The target is a DUF4316 domain-containing protein from Eubacteriales.

Target sequence: MKEETTITFLASECGEFHGMGECIECTSLKEAFRHYQRFCKRSPQMVPSLEFSLHHADDPLYNEGEYPLATGEKGKELLSYVPYYANHPLVQEAVRELEKLEEQQKRQKKQSRER

Starting minibinder: RRFASVRDMTPRRRKYLFRTVRAAYMLWLRGVYPSLEALIEAARADFDDPEDFEVFAEVFRRFVRRNEEYRRR

Predicted starting complex, target first:
Amino acid sequence: MKEETTITFLASECGEFHGMGECIECTSLKEAFRHYQRFCKRSPQMVPSLEFSLHHADDPLYNEGEYPLATGEKGKELLSYVPYYANHPLVQEAVRELEKLEEQQKRQKKQSRER
Amino acid sequence: RRFASVRDMTPRRRKYLFRTVRAAYMLWLRGVYPSLEALIEAARADFDDPEDFEVFAEVFRRFVRRNEEYRRR
């Protein structure tokens, strides 16, 4: 069961679900995060989003919903509504990885500004 | 088309579907509807294509079931 479930990540230039902007789905959170950061620089007024999806191979529809991926108190609040996702190992790993990516970005931006 | 896999959807269509599912779920948590099927039937008017409604309904039932099972535990 666990080996048949996978996770993907969606970076969207427009956080609303209208047909504006780019949407890029990735199997790597690092890649999706890079696109998300690019969208935040390029189109901050469109409020870009970063989401995850679980895909269950044994499900006739195969896929589950896309859900916001966030850290800190916002992340805890969002996941509190969906305990299935909050307790899923792939989602917990994604949250931890996102925390690392965000910290790494902050350190790199600080070094770049010192030039 | 007997079973359109959600996997076969474009990312944009999947985003639209699941934002609709999330909105319906938050409405369900408010306890306004007497049953899940009542909420699902009320949502029918939001879909121009009946096939899109059927996909929504099936995905939404699964979403609710999985999360309710965890809350009971």

All structures and binding effects described here are computed predictions, and none has been measured.

## Variant 1: Asn67Ala

In silico, Asn67Ala should lower affinity for the target. It removes a polar amide from the binder's third helix. Neither version docks reliably, so contacts cannot explain the loss. The starting sequence remains the working design.

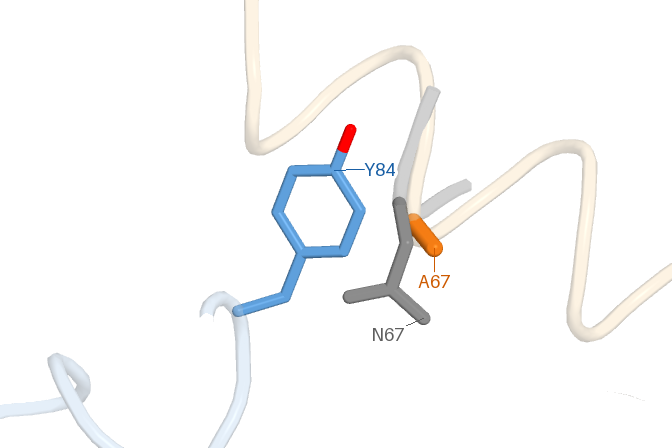
Asn67Ala near target Tyr84, with the old binder overlaid on the new pose, the old side chain in gray, the new in orange and target residues in blue. Each close-up shows one of several predicted models, with close polar atoms joined by dashes; a bond that most other predictions lack is treated as absent in the text.

## Variant 2: Arg7Tyr

Were the binder to take on Arg7Tyr, predicted binding would stay about the same. An aromatic ring replaces a positive charge in the binder's opening loop, but the placement remains uncertain. Arg7 stays.

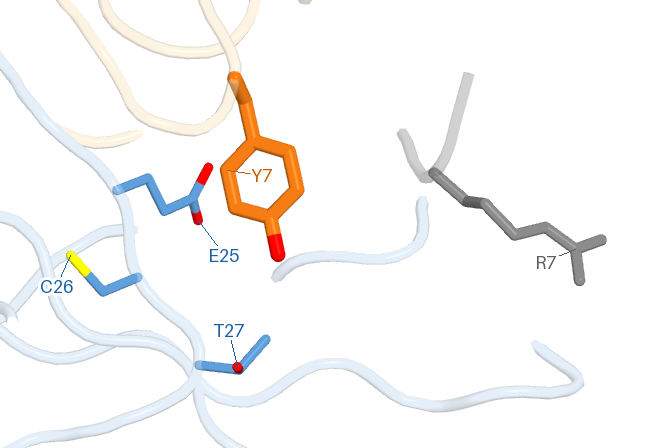
Arg7Tyr near target Glu25, Cys26 and Thr27, with the old binder overlaid on the new pose.

## Variant 3: Arg22Ile

The computed outcome of Arg22Ile is no real change in binding. The variant does settle into a pose, with this first-helix isoleucine against target Tyr67, but that brings no clear advantage, and it is set aside.

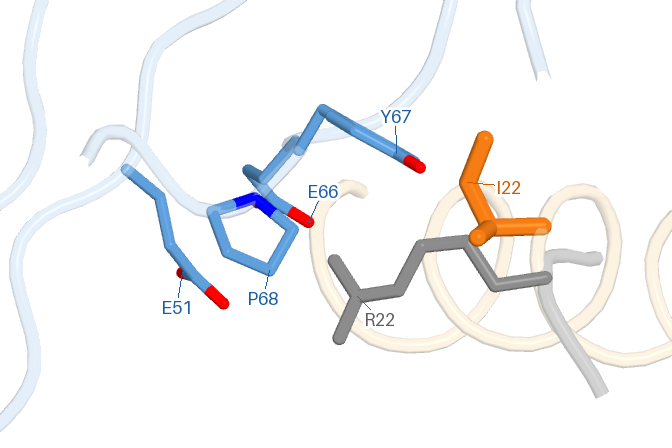
Arg22Ile beside target Glu51, Glu66, Tyr67 and Pro68.

## Variant 4: Val6Leu

Val6Leu is flagged for a predicted gain in affinity. The previously unsettled binder now docks, with Leu6 resting against Leu61 and Asn63 in a target loop. Leucine's longer reach probably helps anchor the two loops together. This becomes the working design.

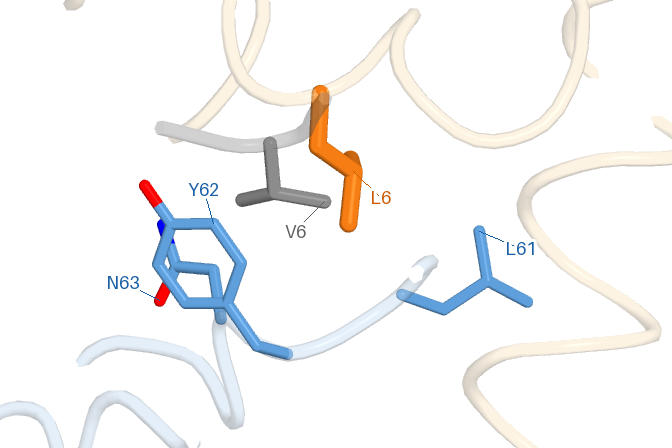
Val6Leu beside target Leu61, Tyr62 and Asn63.

## Variant 5: Asn67His

In silico, Asn67His should lower affinity sharply. Binder Asn67 touches target Val82 and Pro83 and hydrogen-bonds to the Tyr84 backbone. With histidine, the docking becomes unreliable, perhaps because the ring is hard to accommodate in these surroundings. The working design is unchanged.

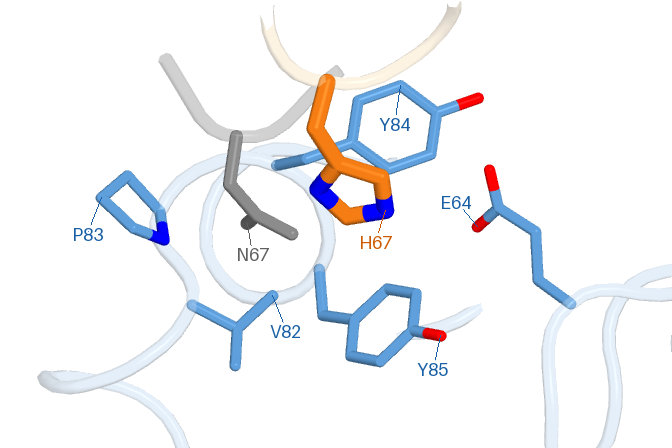
Asn67His beside target Glu64, Val82, Pro83, Tyr84 and Tyr85.

## Variant 6: Phe63His

With Phe63His, the expected result would be a large loss of binding. Phe63, on the binder's third helix, lies against target Val82 and Tyr85, and the variant has no dependable pose. Histidine is smaller and more polar, likely a poor match for this hydrophobic patch. Phe63 is retained.

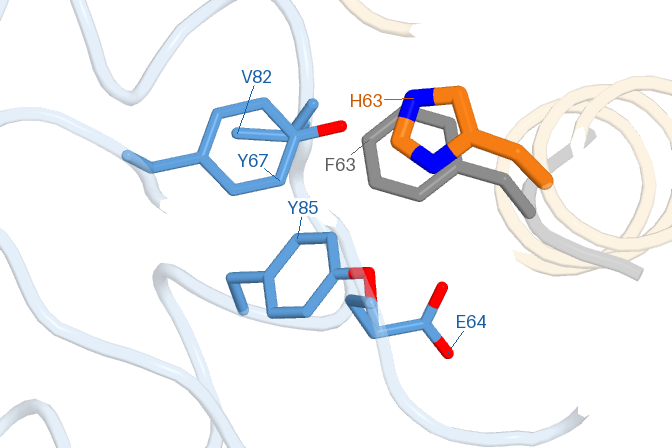
Phe63His beside target Glu64, Tyr67, Val82 and Tyr85.

## Variant 7: Ala4Ile/Asn67His

The predicted outcome of Ala4Ile/Asn67His is a loss of binding. Ala4, in the binder's loop, has no consistent target contact to lose, whereas Asn67 does, and the pair leaves the docking uncertain. The loss is milder than with Asn67His alone, hinting that Ile4 compensates somewhat. Neither is adopted here.

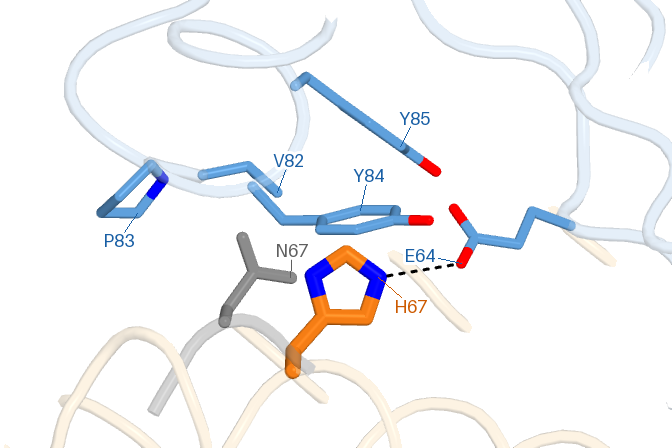
The Asn67His substitution of this pair, beside target Glu64, Val82, Pro83, Tyr84 and Tyr85.

## Variant 8: Tyr25Pro

Tyr25Pro is flagged for a steep drop in predicted affinity. Binder Tyr25 hydrogen-bonds to the backbone of target Tyr81 and leans on Val82. Proline lacks both the aromatic ring and the hydroxyl and may distort the first helix, which could explain why no reliable pose remains. Tyr25 stays.

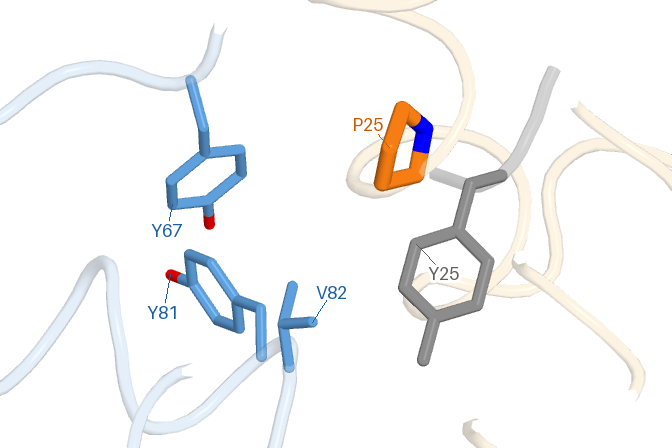
Tyr25Pro beside target Tyr67, Tyr81 and Val82.

## Variant 9: Phe3Leu

In silico, Phe3Leu should leave affinity essentially unaltered. Either side chain in the binder's loop meets target Leu61, suggesting that aromaticity is unnecessary here. Binder Lys15 loses its salt bridge to target Glu51 without evident cost. The working design keeps Phe3.

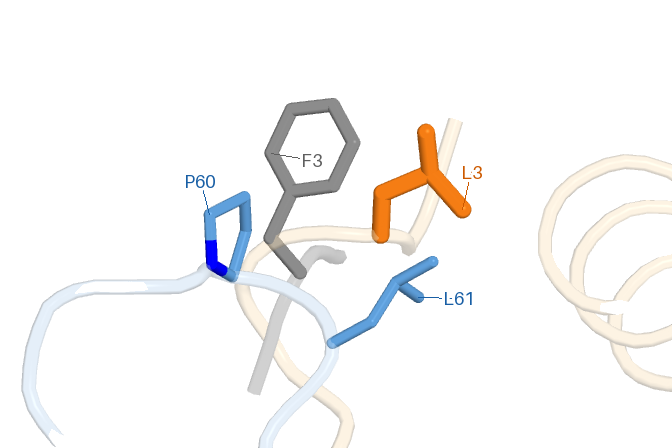
Phe3Leu beside target Pro60 and Leu61.

## Variant 10: Arg14Tyr

Were the binder to take on Arg14Tyr, modelled binding would weaken. Arg14, in the first helix, forms a salt bridge with Glu25 on a target strand. Neutral tyrosine cannot replace that charge pairing, a plausible reason the placement becomes doubtful. Arg14 is kept.

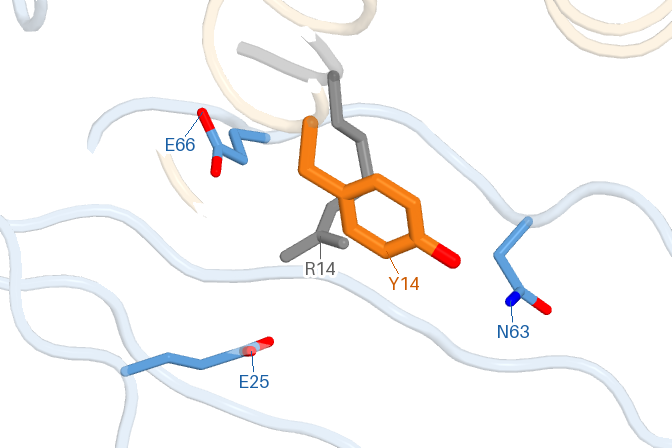
Arg14Tyr beside target Glu25, Asn63 and Glu66.

## Variant 11: Tyr70Ala

The computed outcome of Tyr70Ala is a gain in binding. Tyr70, on the binder's third helix, contacts target Pro83, Tyr84 and Asn87, while alanine reaches only Pro83 and Tyr84. The small side chain may let the helix sit more comfortably against the target. Ala70 joins Leu6 in the working design.

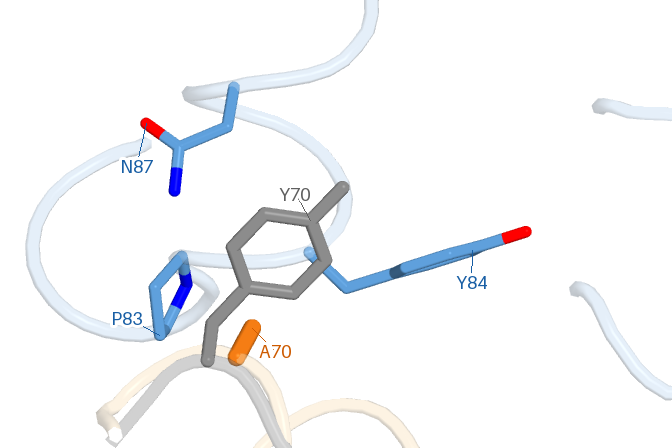
Tyr70Ala beside target Pro83, Tyr84 and Asn87.

## Variant 12: Arg19Glu

Arg19Glu is flagged for higher predicted affinity. Arg19, in the binder's first helix, hydrogen-bonds to the backbone of target Gly15 and touches His18. Glutamate makes no lasting target contact, and binder Lys15 also loses touch with His18. The contacts do not explain the gain, though relieving repulsion within this highly basic helix might. Glu19 is carried forward.

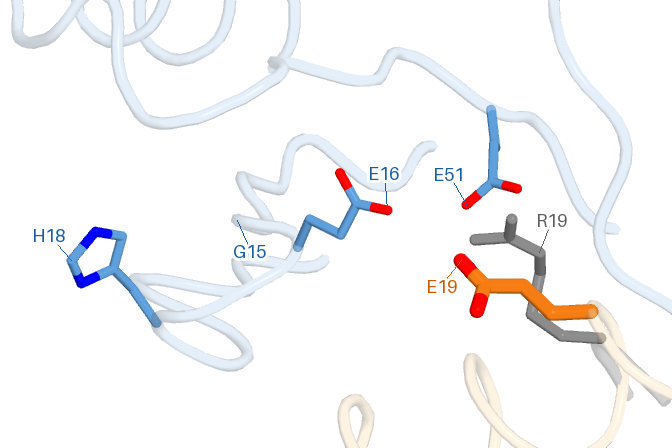
Arg19Glu near target Gly15, Glu16, His18 and Glu51.

## Variant 13: Ala70Ile

In silico, Ala70Ile should greatly reduce affinity. Isoleucine still meets target Pro83 and Tyr84, but contacts shift elsewhere. Binder Arg66 trades its salt bridge with target Asp59 for contacts with His56 and Tyr62. Binder Arg62 takes over from Arg7 against target Tyr62, and binder Glu58 leaves target Leu61.

Extra bulk may displace the helix, consistent with alanine also outperforming tyrosine here. Ala70 stays.

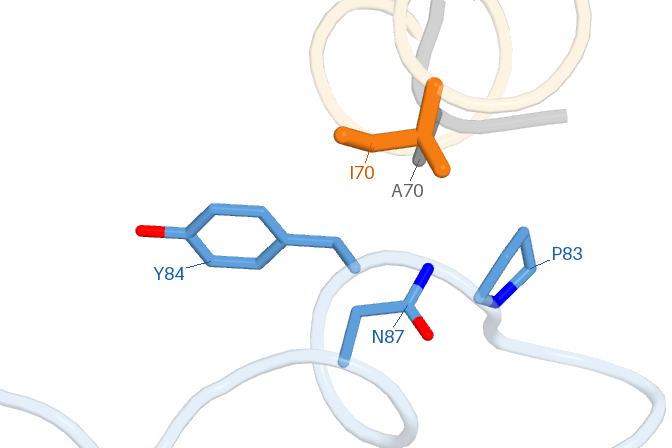
Ala70Ile beside target Pro83, Tyr84 and Asn87.

## Variant 14: Ala4Ile/Asn67His

Were the binder now to take on Ala4Ile/Asn67His, predicted binding would improve. Ile4 rests against target Leu61, which alanine only grazes. His67 preserves asparagine's contacts, including the hydrogen bond to the target Tyr84 backbone, and adds packing against Tyr84 and Tyr85.

Binder Leu6 gains a backbone-to-backbone hydrogen bond with target Leu61, and binder Arg14 now touches target Glu66. In exchange, binder Phe3, Lys15 and Phe18 lose contacts with target Leu61, Ser12 and Asn63, respectively, and binder Glu19 comes near the like-charged target Glu51.

The same pair is unfavorable in variant 7, before Tyr70Ala and Arg19Glu, so context matters. Ala70, about a helical turn away, may leave room for histidine. Neither substitution can be credited alone, and both enter the working design.

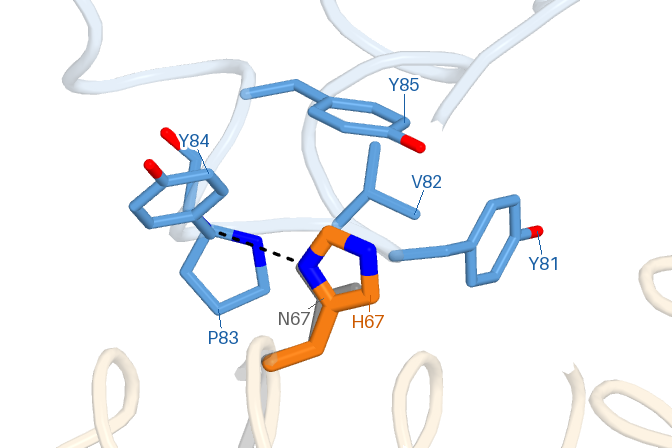
The Asn67His substitution of this pair, beside target Tyr81, Val82, Pro83, Tyr84 and Tyr85.

## Variant 15: Leu29Glu

The modelled outcome of Leu29Glu is a large loss of binding. Leu29, in the binder's first helix, lies against target Tyr81. With glutamate the binder no longer docks convincingly, probably because a carboxylate is costly to bury against an aromatic ring. Leu29 remains.

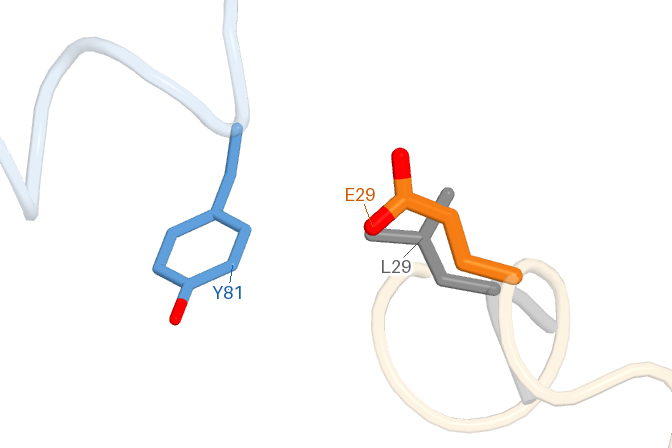
Leu29Glu near target Tyr81, with the variant overlaid on the earlier design's pose.

## Variant 16: Arg12Glu

Arg12Glu is flagged for a major fall in predicted affinity. From the binder's first helix, Arg12 touches target His18 and Cys23 and hydrogen-bonds to the backbones of Met20 and Gly21. Glutamate retains only the Cys23 contact, presumably because it is shorter and cannot donate hydrogen bonds to backbone carbonyls. Binder Arg7 and Pro11 also lose target Tyr62 and Glu25, respectively. Arg12 is retained.

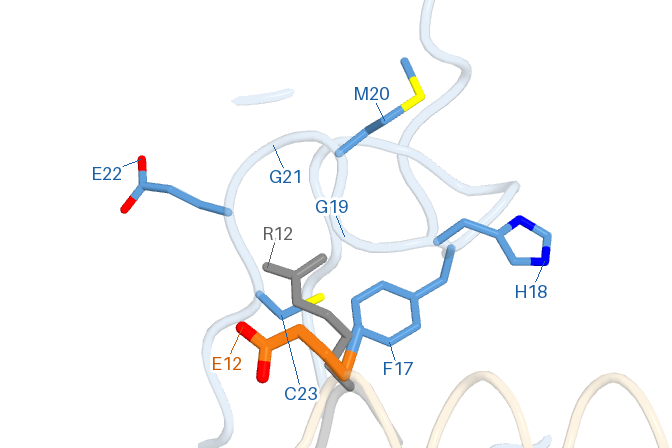
Arg12Glu beside the target segment from Phe17 to Cys23.

## Variant 17: Pro11Ile

In silico, Pro11Ile should make little difference to affinity. This first-helix position switches partners from target Glu25 to Leu10. Binder Arg12 loses target Cys23 and binder Lys15 its hydrogen bond to target Ser49, while binder Glu19 no longer sits close to target Glu51. These effects may offset one another, and Pro11 stays.

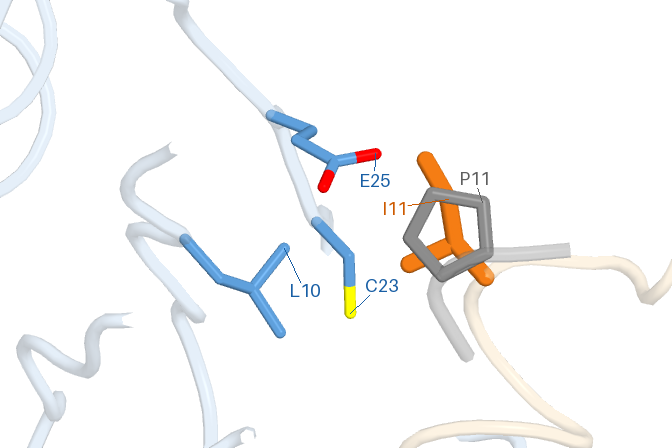
Pro11Ile beside target Leu10, Cys23 and Glu25.

## What this target wants

The best design carries Ala4Ile/Val6Leu/Arg19Glu/Asn67His/Tyr70Ala. It is predicted to bind far better than the start, with a well-defined interface.

Final sequence: RRFISLRDMTPRRRKYLFETVRAAYMLWLRGVYPSLEALIEAARADFDDPEDFEVFAEVFRRFVRRHEEARRR

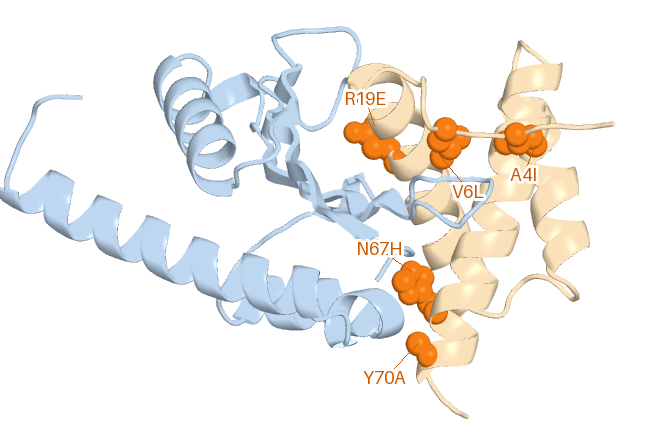
The final complex, with the target in pale blue, the binder in pale orange and side chains that differ from the start as orange spheres.

The predictions favor hydrophobic side chains in the binder's opening loop, with Leu6 and Ile4 meeting the target loop around Leu61. They also favor aromatic and aliphatic cover for the target's Tyr81 to Tyr85 stretch, supplied by binder Tyr25, Leu29 and Phe63. Nearby, binder position 67 suits a side chain that hydrogen-bonds to the target Tyr84 backbone, and position 70 does best when small. Histidine at 67 is favored only in the background containing Ile4, Glu19 and Ala70.

The polar surface calls for well-placed basic residues. Binder Arg12 engages the backbone of target Met20 and Gly21, and binder Arg14 pairs with target Glu25 and Glu66. In the final model, binder Lys15 and Arg22 also pair with target Glu51, and binder Arg62 and Arg66 with target Asp59 and Glu64. Positive charge is not preferred everywhere, since glutamate does better than arginine at binder position 19, and positions 3 and 11 tolerate the hydrophobic replacements tried.

On the binder, the predictions argue against acidic residues at 12 or 29, losing the charge at 14, proline at 25, a polar ring at 63 and bulk at 70.